# Tuning a nanobody against a bacterial cyclophilin-like protein

The surface this nanobody covers is a patch of strands, loops and a helical segment, where aromatic rings lie among acidic and polar side chains. It belongs to a bacterial cyclophilin-like domain-containing protein.

Target sequence: MENVRIKLIVNGNEIFVRLDDNQASRDFLEMLPLTLTLEDFNNTEKIATLPNELSTKGLPSGYTPQVGDFSYYAPWGNISVFYKDFRYSNSLYKLGTIESGTEILGNLNNDFEVTIERAN

Starting nanobody: QVQLQESGGGLVQAGGSLRLSCAASGGSLRYMSMAWFRQAPGKAREFAAGINSVNGDTDYEDSVKGRFTISRDNAKNTMYLQMNSLKPEDTAVYYCAAVESRDEDFIFTEGNFAYWGKGTQVTVSS

All structures and binding effects described here are computed, not measured. Residues are numbered sequentially along each chain, without an antibody numbering scheme.

All three of the nanobody's binding loops reach the target. In CDR1, Tyr31 lies against the target's Glu39, Phe41, Ile47 and Trp76. CDR2 meets target Pro75 and Trp76, while CDR3 reaches from target Phe41 and Glu45 across to Asn90. Each round makes one swap in the running best, which at first is the starting design.

## Round 1: R102K

R102K, in CDR3, is predicted to be beneficial. Arg102 rests against the target's Phe41, Tyr73 and Trp76, forms a salt bridge with Glu45 and hydrogen-bonds to Ser89. Lysine gives up the Ser89 bond, keeps the rest and adds contact with target Phe86. Binder Asp103 also gains a salt bridge to target Arg87. The slimmer cation may fit better among these rings, and Lys102 enters the running best.

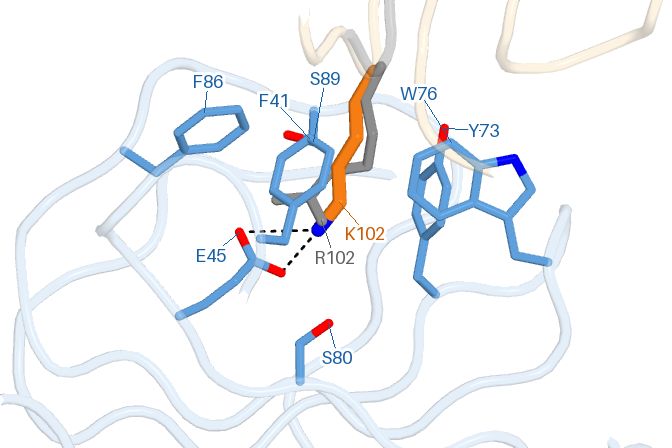
R102K, with the old side chain gray, the new one orange and target residues blue, including Phe41, Glu45, Tyr73, Trp76 and Phe86. These views use one predicted model apiece and draw its polar contacts as dashes; the description keeps to bonds found in a majority of the models.

## Round 2: K102T

K102T brings a large predicted loss. Threonine still touches target Phe41, Tyr73 and Trp76, and gains a backbone hydrogen bond with Tyr73. However, target Glu45 and Phe86 are no longer engaged, and binder Asp103 loses its salt bridge. A short, neutral side chain probably cannot replace lysine's reach and charge, so Lys102 stays.

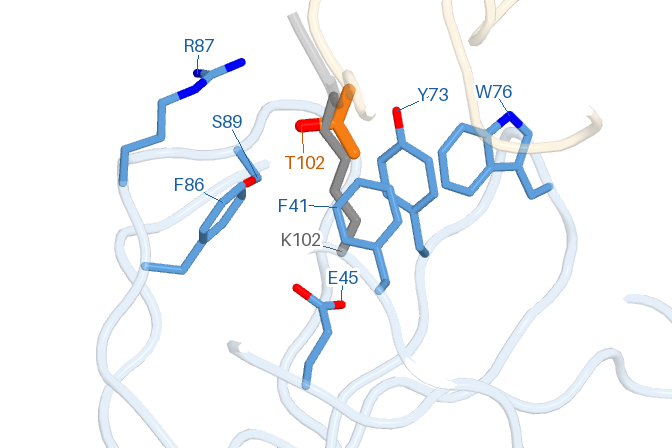
K102T among target Phe41, Glu45, Tyr73, Trp76 and Phe86.

## Round 3: Y31R

Y31R, in CDR1, comes out far behind in the prediction. Arginine keeps tyrosine's contacts with target Phe41, Ile47 and Trp76, but exchanges the packing and hydrogen bond at Glu39 for a bond to Thr49. This largely nonpolar site seems to prefer a ring tipped with a hydroxyl to a flexible cation. Tyr31 is retained.

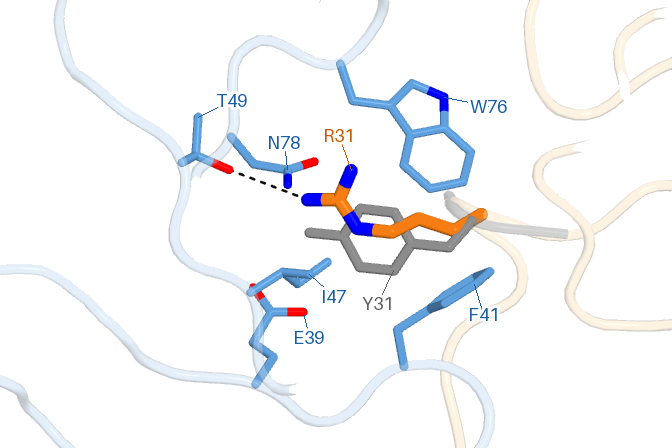
Y31R beside target Glu39, Phe41, Ile47, Thr49 and Trp76.

## Round 4: V54W

V54W, in CDR2, is predicted to be strongly deleterious. Valine sits against target Pro75, whereas the tryptophan variant cannot be placed reliably. The indole may be too bulky, although no dependable contacts exist to confirm this. Val54 remains.

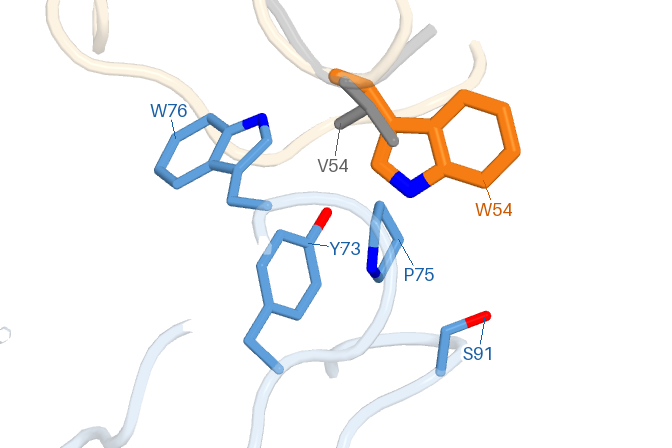
V54W near target Tyr73, Pro75 and Trp76.

## Round 5: E100Y

E100Y, in CDR3, comes out ahead in the prediction. Both glutamate and tyrosine lie against target Phe41 and Asn42, so any advantage probably lies in the quality of that contact. An aromatic ring suits a phenylalanine neighbor, and it removes a negative charge near an acidic stretch of the target. The bridge from binder Asp103 to target Arg87 disappears, suggesting that it is dispensable. The running best now carries Tyr100 and Lys102.

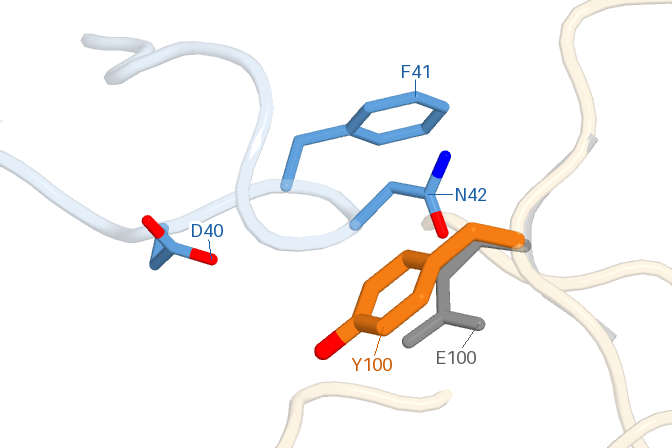
E100Y beside target Asp40, Phe41 and Asn42.

## Round 6: M34V

M34V is predicted to be neutral. Neither side chain at this CDR1 position makes lasting contact with the target, which fits the lack of effect. The running best keeps Met34.

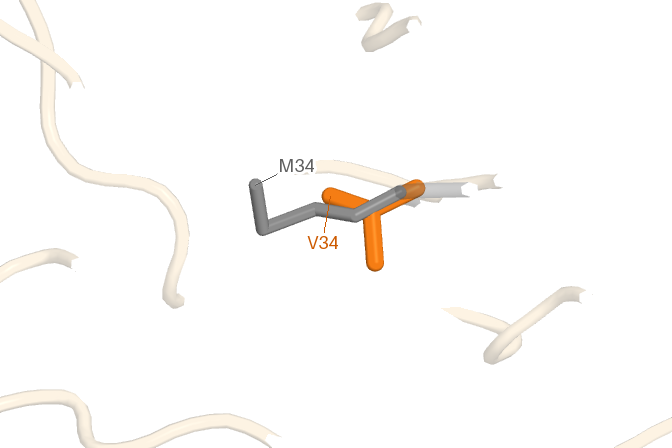
M34V, with no target residue close enough to draw.

## Round 7: S53A

S53A, in CDR2, comes out about level in the prediction. Ser53 hydrogen-bonds to target Trp76 through its backbone, and alanine does the same. The serine hydroxyl therefore appears to add little, but with no clear gain the swap is not adopted.

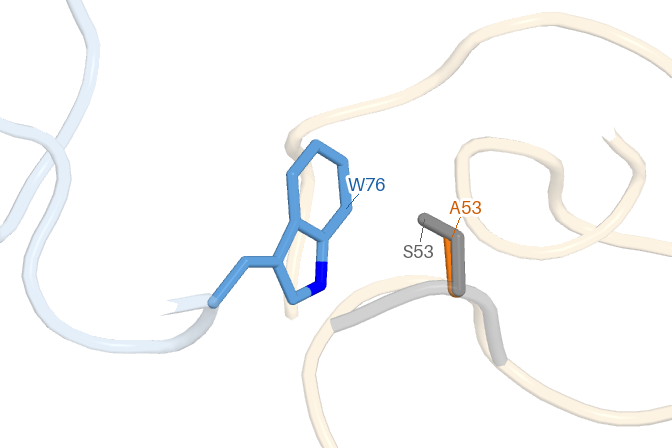
S53A next to target Trp76.

## Round 8: D57N

D57N leaves the prediction essentially unchanged. The swap removes a negative charge from CDR2, but neither aspartate nor asparagine engages the target steadily. Asp57 stays.

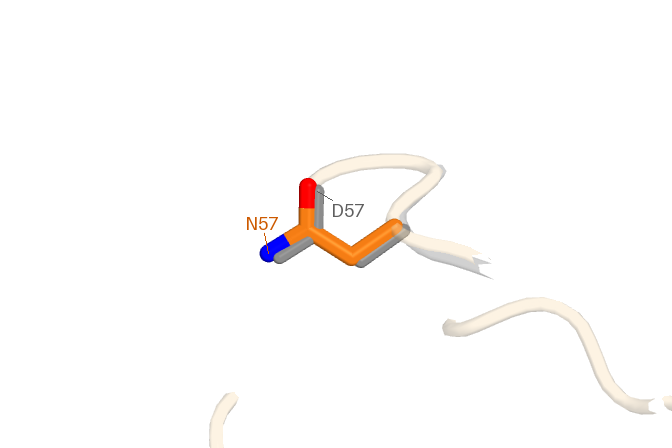
D57N, with no target residue near enough to appear.

## Round 9: S33E

S33E, in CDR1, gives a predicted loss. Neither residue holds a contact with the target, yet binder Tyr31 loses both its hydrogen bond and its packing with target Glu39. The longer, acidic side chain may disturb the loop or repel the target's carboxylates. Ser33 is kept.

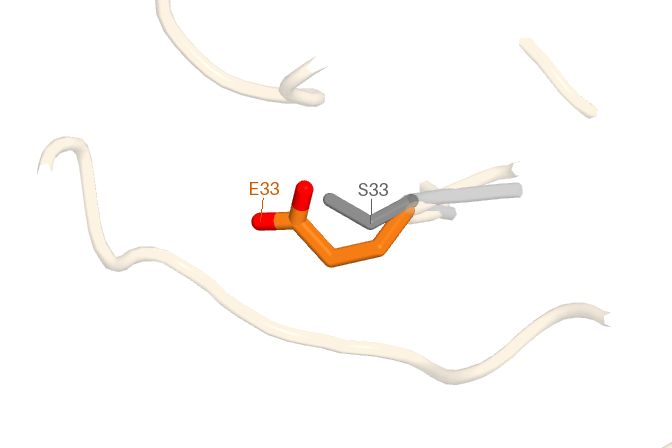
S33E, with no target residue within drawing range.

## Round 10: Y100R

Y100R falls behind in the prediction. Arginine touches target Phe41 but lets go of Asn42. Elsewhere, binder Tyr31 moves its hydrogen bond from target Glu39 to Thr49, and binder Lys102 gains a backbone bond to target Arg87. A ring seems to serve this position better than either charge tried, and Tyr100 remains.

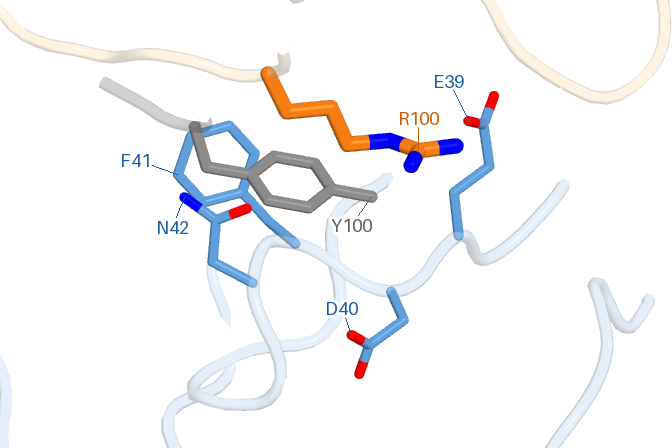
Y100R beside target Glu39, Asp40, Phe41 and Asn42.

## Round 11: R30D

A large predicted loss follows R30D in CDR1. Arg30 bonds to the backbone of target Trp76 in the starting design, but only grazes that residue in the running best, as does aspartate. The differences lie elsewhere: binder Ser53 loses its bond to Trp76, while CDR3 picks up contacts with target Phe86, Ser89 and Asn90. Reversing the charge may shift how the nanobody sits on this acidic surface. Arg30 stays.

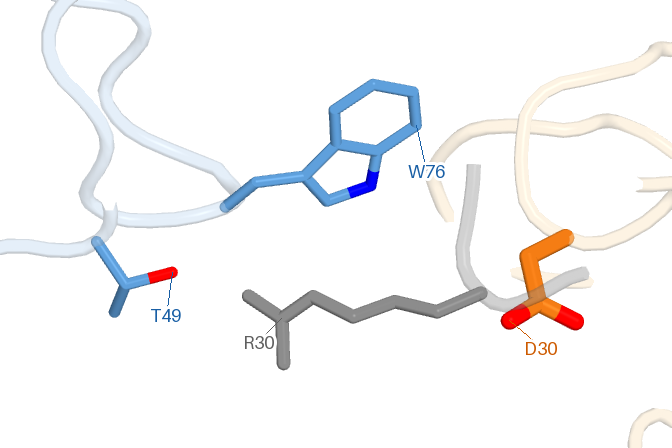
R30D near target Thr49 and Trp76.

## Round 12: V54L

V54L is predicted to be strongly deleterious. Leucine extends valine's contact with target Pro75 to Tyr73 and Trp76, and binder Asp103 regains its bridge to target Arg87. Meanwhile, binder Glu104 loses its hydrogen bond and packing with target Asn90. Taken with the tryptophan result, this suggests that extra bulk upsets the fit even when it adds local contacts. Val54 is retained.

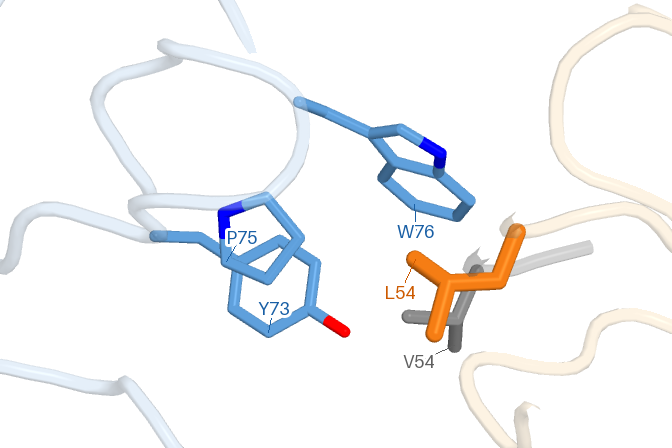
V54L against target Tyr73, Pro75 and Trp76.

## Round 13: S53V

With S53V, the design comes out far behind in the prediction. Valine presses its side chain against target Trp76, but the backbone hydrogen bond is gone, and binder Glu104 no longer packs against target Asn90. Since alanine is tolerated, the likely cause is the branched side chain holding the backbone away. Ser53 stays.

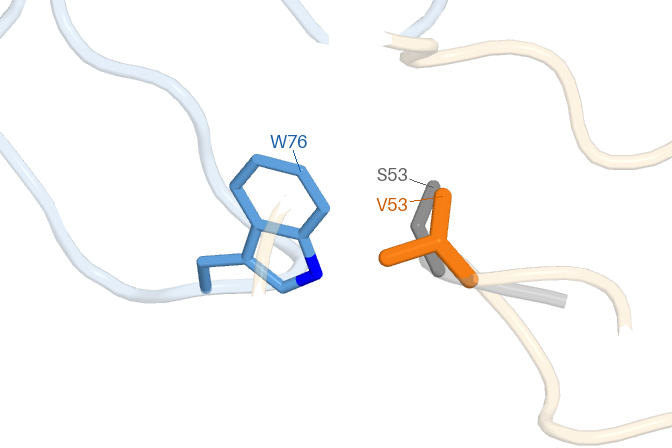
S53V next to target Trp76.

## Round 14: K102Q

K102Q produces a large predicted loss. Like threonine, glutamine keeps target Phe41, Tyr73 and Trp76 and adds a backbone bond with Tyr73, but loses Phe86 and the Glu45 salt bridge. Binder Glu104 also loses its packing with target Asn90. Both a shorter and a longer neutral residue fare poorly, which points to the positive charge as the important feature. Lys102 is kept.

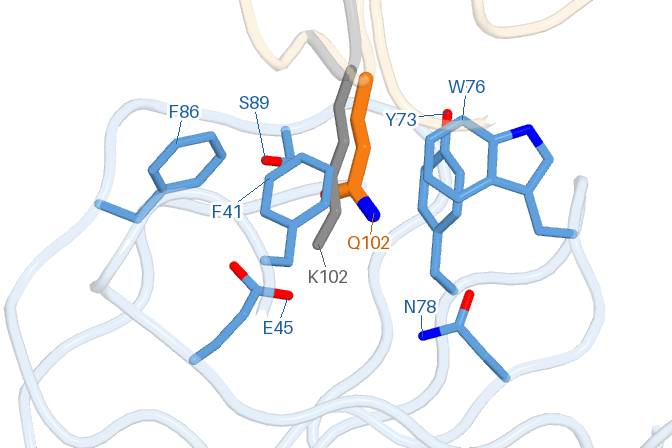
K102Q among target Phe41, Glu45, Tyr73, Trp76 and Phe86.

## Round 15: S53E

The prediction for S53E is strongly deleterious. No trustworthy arrangement emerges for this variant, so the fate of the backbone bond to target Trp76 is unknown. Either size or charge could be responsible, and the swap is set aside.

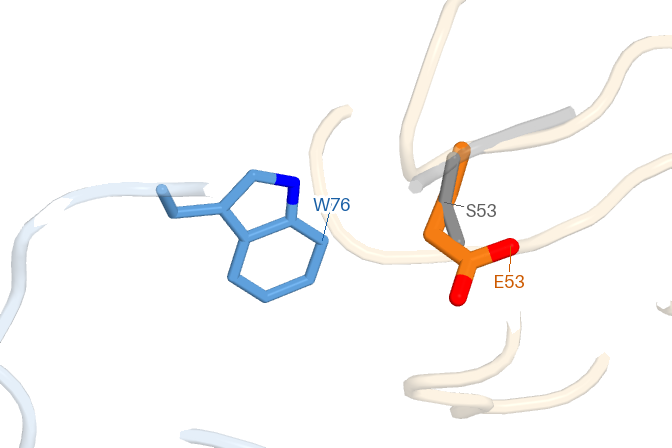
S53E near target Trp76.

## Round 16: S28D

S28D, in CDR1, lands far behind in the prediction. Serine only brushes target Glu39, and aspartate makes no stable contact. Binder Tyr31 loses its packing with Glu39, binder Ser53 loses its bond to target Trp76, and CDR3 gains the same contacts as with R30D. Repulsion from Glu39 may cause a similar shift of the nanobody. Ser28 remains.

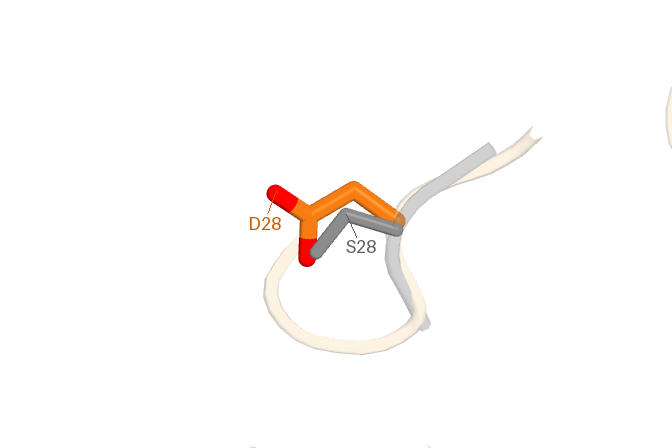
S28D, with the old binder laid onto the new pose and no target residue close enough to draw.

## Round 17: S53I

S53I carries a large predicted loss. Isoleucine, like valine, replaces the backbone hydrogen bond to target Trp76 with side-chain packing. A new backbone bond from binder Lys102 to target Tyr73 does not make up the difference. The site again appears to have room only for a small residue, and Ser53 stays.

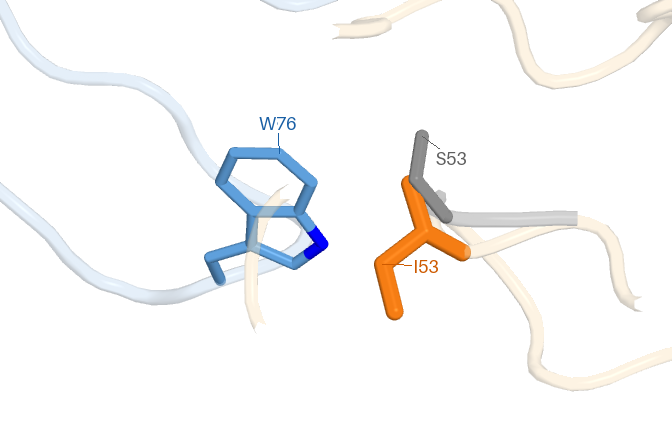
S53I next to target Trp76.

## The design with R102K and E100Y

The best design overall combines R102K and E100Y. It comes out far ahead of the start in the prediction, and its interface is modelled with moderate confidence.

Final nanobody: QVQLQESGGGLVQAGGSLRLSCAASGGSLRYMSMAWFRQAPGKAREFAAGINSVNGDTDYEDSVKGRFTISRDNAKNTMYLQMNSLKPEDTAVYYCAAVYSKDEDFIFTEGNFAYWGKGTQVTVSS

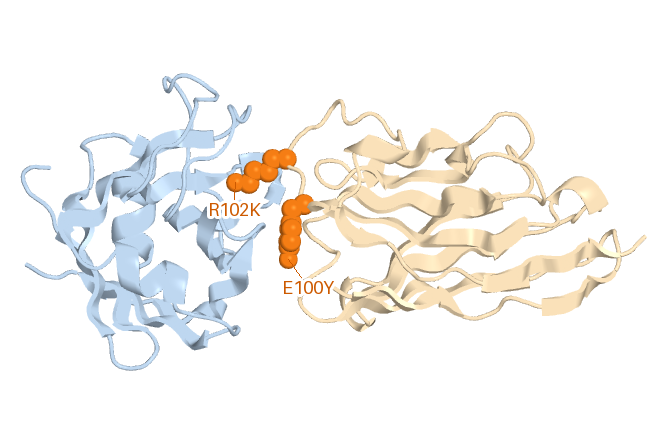
The final complex, with the target pale blue, the binder pale orange and the changed side chains, Tyr100 and Lys102, as orange spheres.

## What the target wants from a binder

The predictions favor a cation at binder position 102, with lysine ahead of arginine, lying among the target's aromatic rings and pairing with its Glu45. They favor tyrosine at 31, covering target Phe41, Ile47 and Trp76 while bonding to Glu39, and tyrosine at 100, against target Phe41 and Asn42.

In CDR2 they favor compact residues. Serine or alanine at 53 preserves the backbone bond to target Trp76, and valine at 54 fits against target Pro75. Binder Glu104 adds a hydrogen bond to target Asn90, although no swap tests it directly.

The predictions disfavor neutral residues at 102, arginine in place of either interface tyrosine, and added bulk at 53 or 54. They also disfavor new acidic side chains at CDR1 positions 28, 30 and 33, even though these positions have little or no direct contact with the target.